# Side-chain substitutions in a nanobody against chicken VSIG1

The starting design is a nanobody modelled against the strands of the Ig-like V-type domain of chicken V-set and immunoglobulin domain-containing protein 1 (VSIG1). All structures and effects on binding here are computed, and none has been tested experimentally.

Target sequence: VVVTVPEKTVNVKTGGNATLLCTYTSSQPLGNFFIQWSFYSAKESQLHTIYYYSEGQSYSYGEFKDRITAATSPGNASITISNMQPSDTGSYTCEVFSPQDDAGQSQKSVIVNVL

Starting nanobody: QVQLQESGGGLVQAGGSLRLSCAASGRTISDDTMGWYRQAPGKEREFVATILWIGTTLYADSVKGRFTISRDNAKNTVYLQMNSLKPEDTAVYYCAAASQAGFLSYYRRASAYDYWGQGTQVTVSS

Structure prediction before any mutation:
């Protein structure tokens, strides 16, 4: 699976919404596959899972619970995060994982600055 | 201090079954990715099964349909039910844990796991 993140930096105002664009392609038909978004906080120097999708079900976690709206169309792994705060500044990584097609660059990152 | 303790290994006839347990202390494993690896003499440690932090289970092709990984969060314990055992399943079996923050694509990589048990020997005679 090859992941593409066309906007490598997103700048938003405090309280605004951030749309993190992520698309994916596969050289083979995907069987079961998984979408994960992770957040690396510059403040805490820790990586956190914030969003996960598998088999028609999605979950959001931690401080991002109830703040994530995800695209549902094939080939689209984009999310929108509402009510952005300065503590949400950091690196967000899109991963699309398939056991059947685990070659290629399945992870790409977006830097988000909340001003 | 995190400890993973495997148990349930032993000698079994081909076609038999064993259930391995991995009891964790020092950390709650309900939010961890838990895995089983094995190492035969003279071979590299190889992936057997994982239960991702989200509950999804994944298996090596060589054990699919014969082995089942499960988790009991109340007992802070992971299990590996091994059925239809073959002599080639003979190895030391290791339990491993990784935090939920790891990438899903890394589940087959031993380097993705932060904590390891001491191992339990499984010997399958013909």
């Amino acid at each position: 699976v090859v992941v593409t993140v066309p906007e490598k930096t997103v700048n938003v105002k405090t309280g605004g919404n951030a749309t993190l664009l992520c698309t994916y392609t596969s050289s083979q038909p995907l069987g079961n596959f998984f979408i994960q978004w992770s957040f690396y906080s510059a403040k805490e120097s820790q990586l956190h899972t914030i969003y996960y999708y598998s088999e028609g079900q999605s979950y959001s976690y931690g401080e991002f619970k109830d703040r994530i709206t995800a695209a549902t169309s094939p080939g689209n792994a984009s999310i929108t995060i509402s009510n952005m705060q300065p503590s949400d500044t950091g690196s967000y990584t899109c991963e699309v994982f398939s056991p059947q097609d685990d070659a290629g660059q399945s992870q790409k990152s977006v830097i988000v600055n909340v001003l | 201090q995190v400890q993973l303790q495997e148990s349930g290994g032993g000698l079994v006839q081909a076609g038999g079954s064993l259930r391995l347990s991995c009891a964790a202390s020092g950390r709650t494993i309900s939010d961890d990715t838990m895995g089983w690896y094995r190492q035969a003499p003279g071979k590299e440690r190889e992936f057997v099964a994982t239960i991702l932090w989200i509950g999804t289970t994944l298996y090596a092709d060589s054990v699919k349909g014969r082995f089942t990984i499960s988790r009991d969060n109340a007992k802070n314990t992971v299990y590996l039910q091994m059925n239809s055992l073959k002599p080639e399943d003979t190895a030391v079996y290791y339990c491993a844990a990784a935090s939920q923050a790891g990438f899903l694509s890394y589940y087959r990589r031993a380097s993705a796991y932060d904590y390891w048990g001491q191992g339990t020997q499984v010997t399958v005679s013909s």

Residues are numbered sequentially along each chain, without an antibody numbering scheme.

Two binder loops form the interface. In CDR2, Trp53 lies against target Thr49 and Tyr61, Ile54 against target Tyr52, and Thr56 against target Phe34. CDR3 makes backbone hydrogen bonds to target Gln36, Thr49 and Glu95, and sets its Phe103 among target Leu47, Thr93, Glu95 and Gln107. Binder Leu104, Ser105 and Tyr107 gather around target Phe97, while binder Arg108 forms a salt bridge with target Asp102.

Each candidate is compared with the template, the best design so far. All substitutions are in the binder.

## 1. Positions 103, 105 and 106

Lysine in place of Phe103, with histidines in place of Ser105 and Tyr106, is predicted to be deleterious. The candidate has no reliable pose. Losing the aromatic ring, or the serine's hydrogen bonds to target Glu95 and Gln107, could be responsible, but the effects cannot be separated.

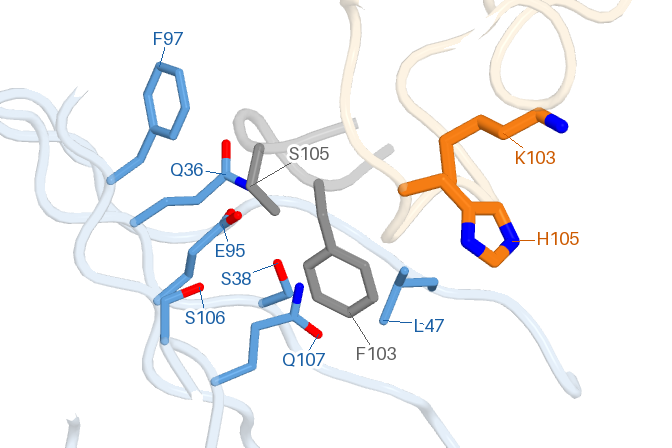
Lys103 and His105 overlaid on the template's pose near target Leu47, Glu95 and Gln107, with old side chains gray, new ones orange and target residues blue. Each close-up shows one of several predicted models, with close polar atoms joined by dashes; the text follows the consensus of the predictions, so the two can differ.

## 2. Position 56

Isoleucine in place of Thr56 is predicted to be neutral. Both branched side chains rest on target Phe34, while binder Phe103 loses contact with target Gln107 and binder Leu104 with target Phe34. Extra hydrophobicity here seems to offer no net gain, and threonine stays.

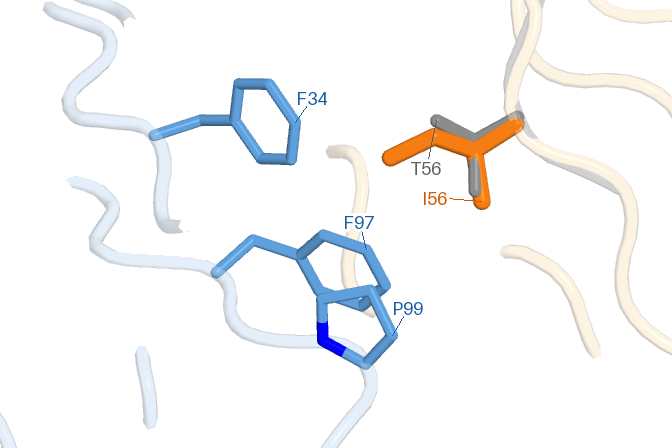
Isoleucine in place of Thr56 near target Phe34, Phe97 and Pro99, with the old binder overlaid on the new pose.

## 3. Position 106

With leucine in place of Tyr106, the predicted effect is neutral. The tyrosine only grazes target Gln107 and leucine makes no consistent contact, so this position probably contributes little. The template is unchanged.

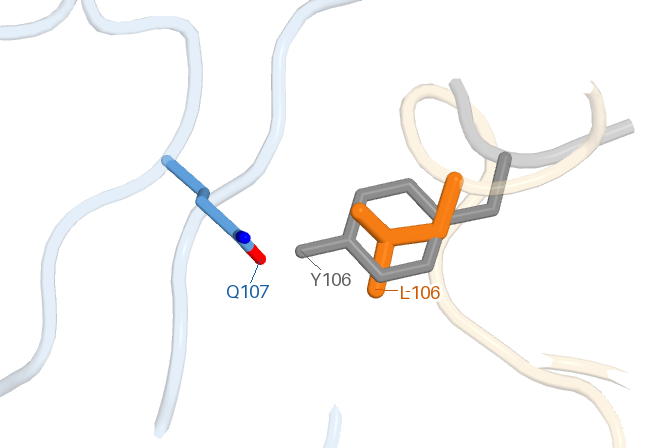
Leucine in place of Tyr106, with target Gln107.

## 4. Positions 103, 106 and 107

Arginine in place of Phe103, with phenylalanines in place of Tyr106 and Tyr107, is predicted to be deleterious. No dependable pose emerges. Each tyrosine loses only a hydroxyl, so the likelier cause is the charge replacing a ring that lay against target Leu47, although this candidate does not isolate it.

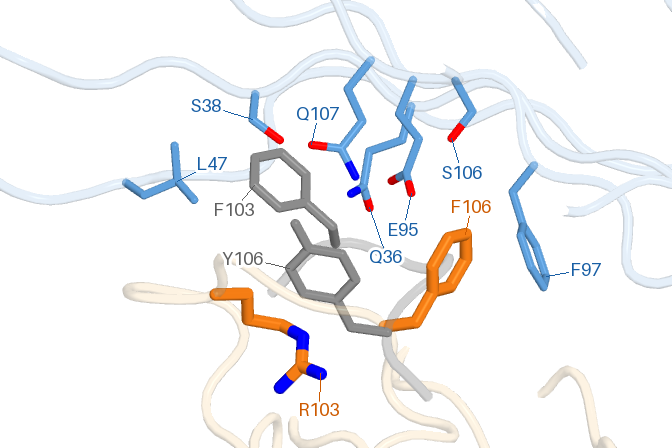
Arg103 and Phe106 overlaid on the template's pose near target Leu47, Glu95 and Gln107.

## 5. Positions 54, 102 and 104

Glycine in place of Ile54, with isoleucines in place of Gly102 and Leu104, is predicted to be beneficial. Gly54 gives up most of the contact with target Tyr52, and Ile102 keeps the backbone hydrogen bond to target Gln36. At position 104, packing shifts from target Phe34 and Tyr52 toward Gln36 and Glu95, while the Phe97 contact and the backbone bond to Glu95 persist.

Isoleucine favors an extended backbone and may steady this stretch of CDR3, but no single substitution can be credited. All three enter the template.

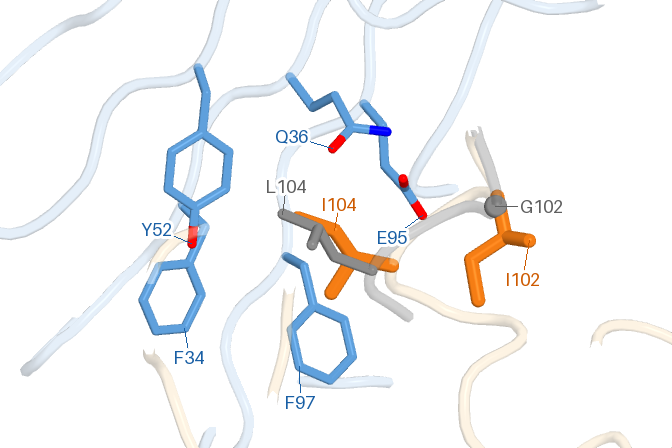
Isoleucines in place of Gly102 and Leu104, with target Phe34, Gln36, Tyr52, Glu95 and Phe97.

## 6. Position 103

Tryptophan in place of Phe103 is predicted to be deleterious. The larger ring still meets target Leu47, Thr93 and Gln107, adds Glu95, and is accompanied by more packing from binder Ile104 and Ser105. However, Ser105 loses its hydrogen bond to target Gln107, and binder Leu58 leaves target Phe97. The bulk may displace interactions worth more than those it adds.

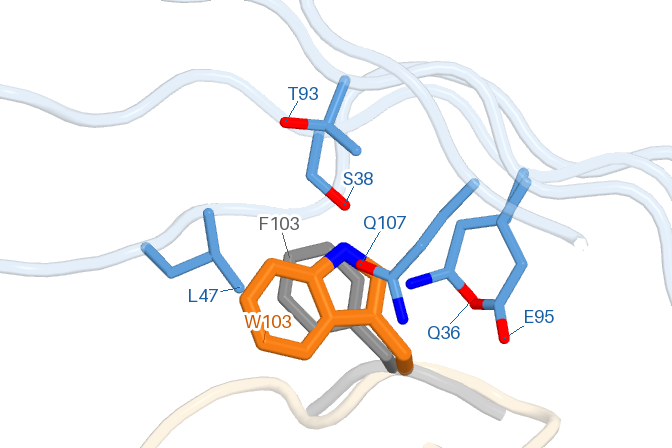
Tryptophan in place of Phe103 among target Leu47, Thr93, Glu95 and Gln107.

## 7. Positions 56 and 103

Together, tyrosine in place of Thr56 and asparagine in place of Phe103 are predicted to be deleterious. In this template, Thr56 touches target Phe34 and hydrogen-bonds to target Tyr52. Tyrosine might crowd that site, and asparagine might be too small and polar to replace the ring, but the pose is too uncertain to tell.

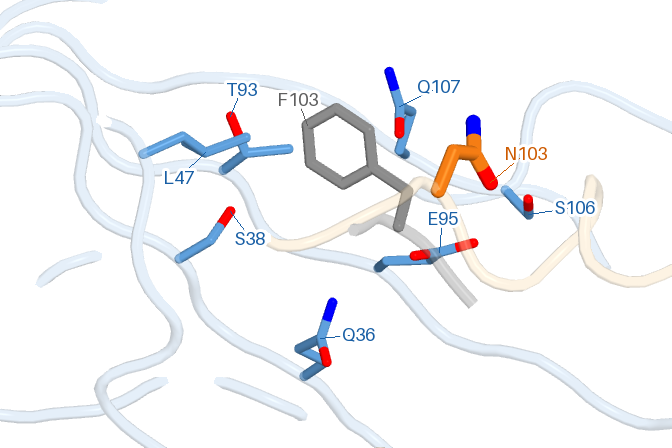
Asparagine in place of Phe103, with target Leu47, Thr93, Glu95 and Gln107.

## 8. Positions 102 and 107

Phenylalanine in place of Ile102, with aspartate in place of Tyr107, is predicted to be strongly deleterious. The template uses these positions for a backbone bond to target Gln36 and for contact with target Phe97, and the candidate cannot be placed reliably. A carboxylate is a poor partner for a nonpolar ring, though the bulk at 102 may also matter.

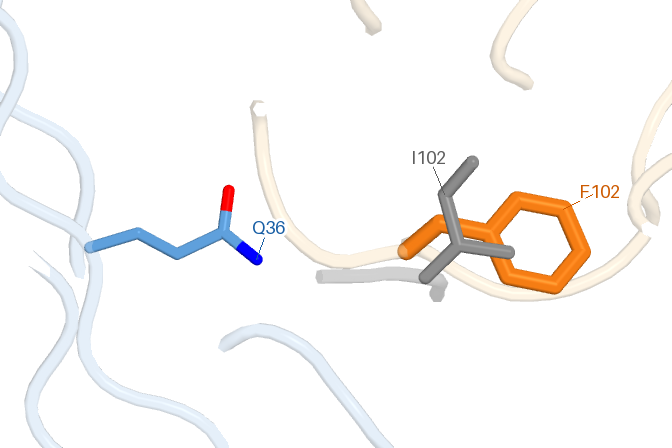
Phenylalanine in place of Ile102, with target Gln36.

## 9. Position 103

Serine in place of Phe103 is predicted to be strongly deleterious. This substitution alone leaves the binder without a convincing pose. Serine presumably cannot cover the surface that phenylalanine occupies across target Leu47, Thr93 and Gln107, which suggests that position 103 is a hydrophobic anchor.

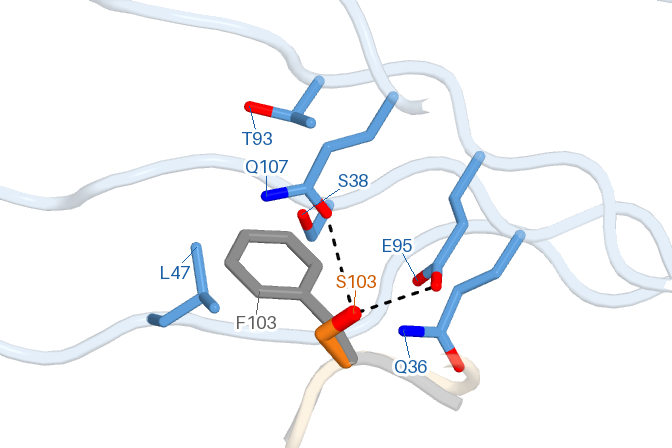
Serine in place of Phe103, with target Leu47, Thr93, Glu95 and Gln107.

## 10. Positions 54 and 102

The candidate with isoleucine in place of Gly54 and arginine in place of Ile102 is predicted to be beneficial and becomes the template. Ile54, the starting residue, now lies against target Tyr52 and Tyr59. Arg102 retains the backbone bond to target Gln36 without forming a salt bridge.

Elsewhere, binder Leu52 gains contact with target Tyr52, and binder Leu58 and Ile104 with target Phe34. Binder Ala101, Ile104 and Tyr107 lose packing against target Leu47, Glu95 and Phe97, respectively. Fuller coverage of the target's tyrosines and Phe34 may explain the gain, though the two substitutions are not separated.

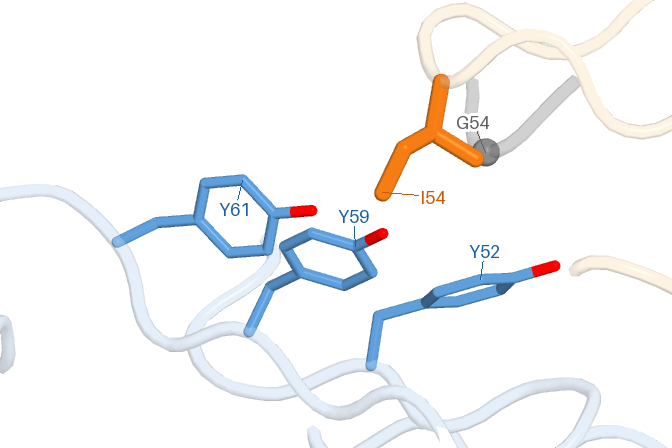
Isoleucine in place of Gly54, with target Tyr52, Tyr59 and Tyr61.

## 11. Positions 103 and 104

Methionine in place of Phe103, with leucine in place of Ile104, is predicted to be deleterious. Methionine reaches the same target residues as phenylalanine, and leucine keeps isoleucine's partners while adding packing against target Glu95. The contacts do not explain the result.

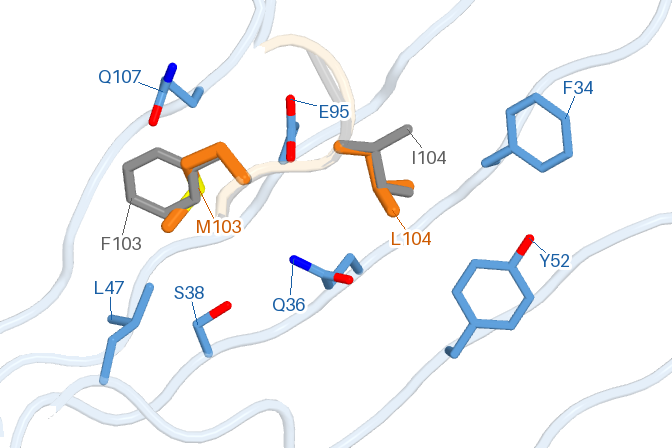
Methionine in place of Phe103 and leucine in place of Ile104, with target Phe34, Leu47, Tyr52 and Glu95.

## 12. Position 103

Leucine in place of Phe103 is predicted to be neutral. It keeps contact with target Glu95 and Gln107 but no longer reaches target Leu47 or Thr93. A branched hydrophobic side chain apparently suffices, so aromaticity seems dispensable. The template retains phenylalanine.

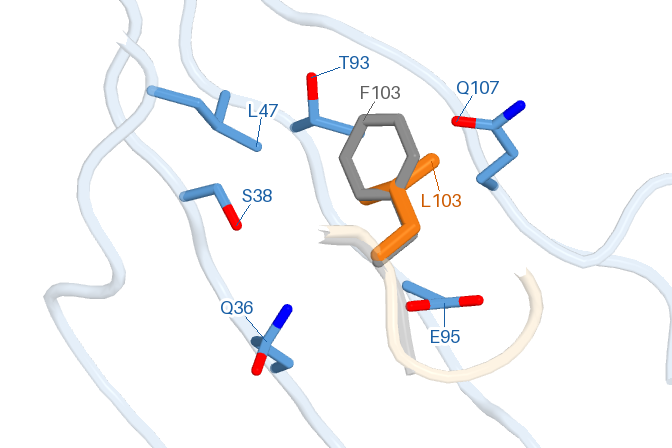
Leucine in place of Phe103, with target Leu47, Thr93, Glu95 and Gln107.

## 13. Positions 52, 53 and 58

Phenylalanine in place of Leu52, methionine in place of Trp53 and isoleucine in place of Leu58 are jointly predicted to be deleterious. Binder residue 52 moves from target Tyr52 to Phe34, residue 53 exchanges target Thr49 and Tyr52 for Tyr61, and residue 58 adds target Pro99. Binder Thr56 also switches its hydrogen bond from target Tyr52 to Ser54. This general retreat from target Tyr52 is a plausible cause.

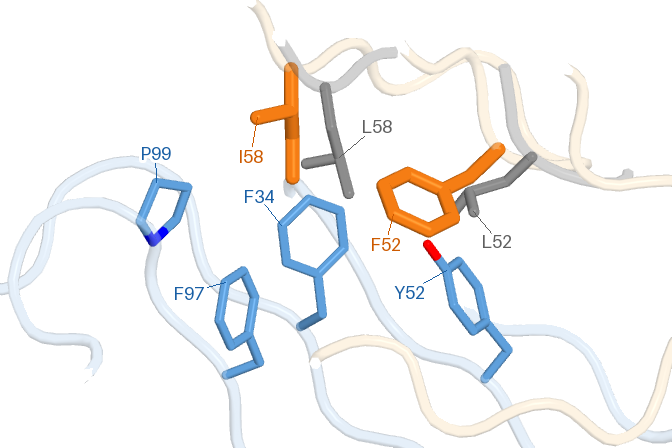
Phenylalanine in place of Leu52 and isoleucine in place of Leu58, with target Phe34, Tyr52, Phe97 and Pro99.

## 14. Position 56

Aspartate in place of Thr56 is predicted to be beneficial and is carried forward. It preserves the contact with target Phe34 and the hydrogen bond to target Tyr52, and adds a bond to target Ser54. Binder Trp53 also gains a hydrogen bond to target Tyr61. A carboxylate can accept bonds from two hydroxyls at once, which probably suits this polar spot.

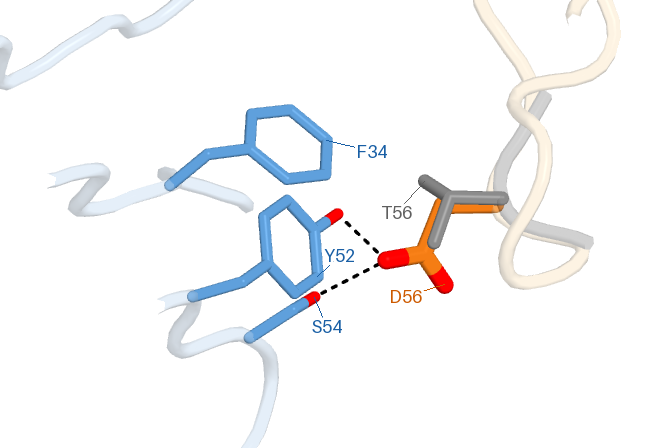
Aspartate in place of Thr56, with target Phe34, Tyr52 and Ser54.

## 15. Positions 53, 105 and 108

Combining valine in place of Trp53, tryptophan in place of Ser105 and asparagine in place of Arg108 is predicted to be strongly deleterious. No trustworthy pose results. The replaced side chains supplied hydrogen bonds to target Tyr61, Glu95 and Gln107 and the salt bridge to target Asp102. Any of these losses, or crowding at position 105, could contribute.

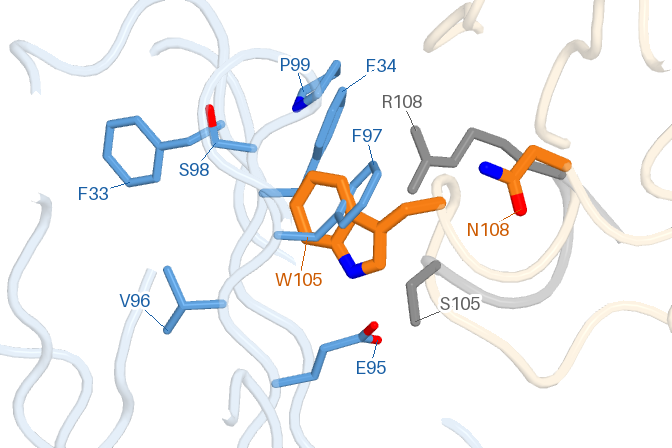
Trp105 and Asn108 overlaid on the template's pose near target Phe34, Glu95, Phe97 and Pro99.

## 16. Position 101

Proline in place of Ala101 is predicted to be strongly deleterious. Both residues only brush target Leu47 and Thr49. Binder Leu52 loses contact with target Tyr52, while binder Phe103 gains target Ser38 and binder Ile104 gains a backbone bond to target Gln36. These shifts do not account for so large a penalty; proline's constrained backbone may strain CDR3.

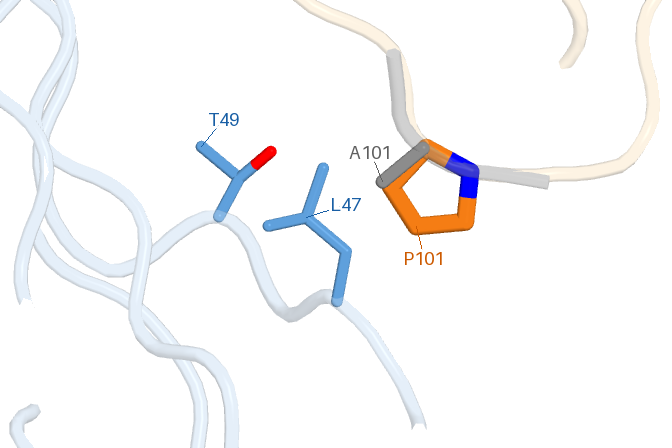
Proline in place of Ala101, with target Leu47 and Thr49.

## What the target asks of a binder

The best design is candidate 14, which is predicted to be far better than the start. It differs by aspartate in place of Thr56, arginine in place of Gly102 and isoleucine in place of Leu104.

Final nanobody: QVQLQESGGGLVQAGGSLRLSCAASGRTISDDTMGWYRQAPGKEREFVATILWIGDTLYADSVKGRFTISRDNAKNTVYLQMNSLKPEDTAVYYCAAASQARFISYYRRASAYDYWGQGTQVTVSS

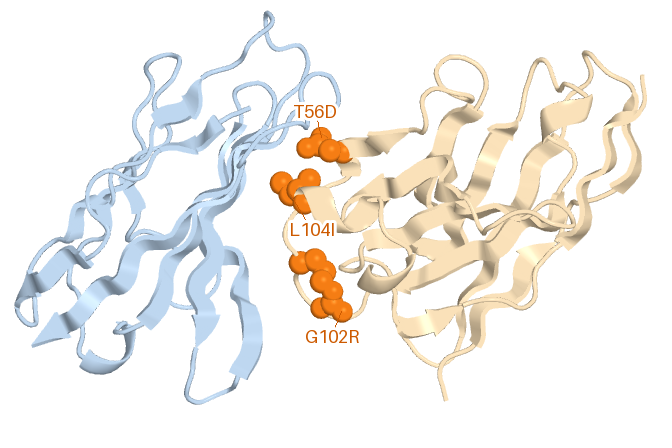
The final complex, with the target pale blue, the binder pale orange and side chains that differ from the start as orange spheres.

In CDR3, the predictions favor a backbone hydrogen-bonded to target Gln36 and Glu95, with phenylalanine or leucine as the anchor at binder position 103. Arg102 and Ile104 belong to favorable combinations, the latter lying against target Phe34, Gln36, Tyr52 and Phe97. The best design also keeps small, polar Ser105 for target Glu95 and Gln107, and Arg108 for target Asp102, although neither is varied alone.

In CDR2, the predictions favor hydrophobic Leu52, Trp53 and Ile54 around target Tyr52, with binder Leu58 against target Phe34 and Phe97. Aspartate at binder position 56, bridging target Tyr52 and Ser54, is the only substitution predicted to help on its own.

The predictions argue against serine or tryptophan at binder position 103 and proline at 101. Less certainly, because they occur only in combinations, they disfavor positive charge or asparagine at 103, bulk at 105, aspartate at 107, and CDR2 changes that abandon target Tyr52.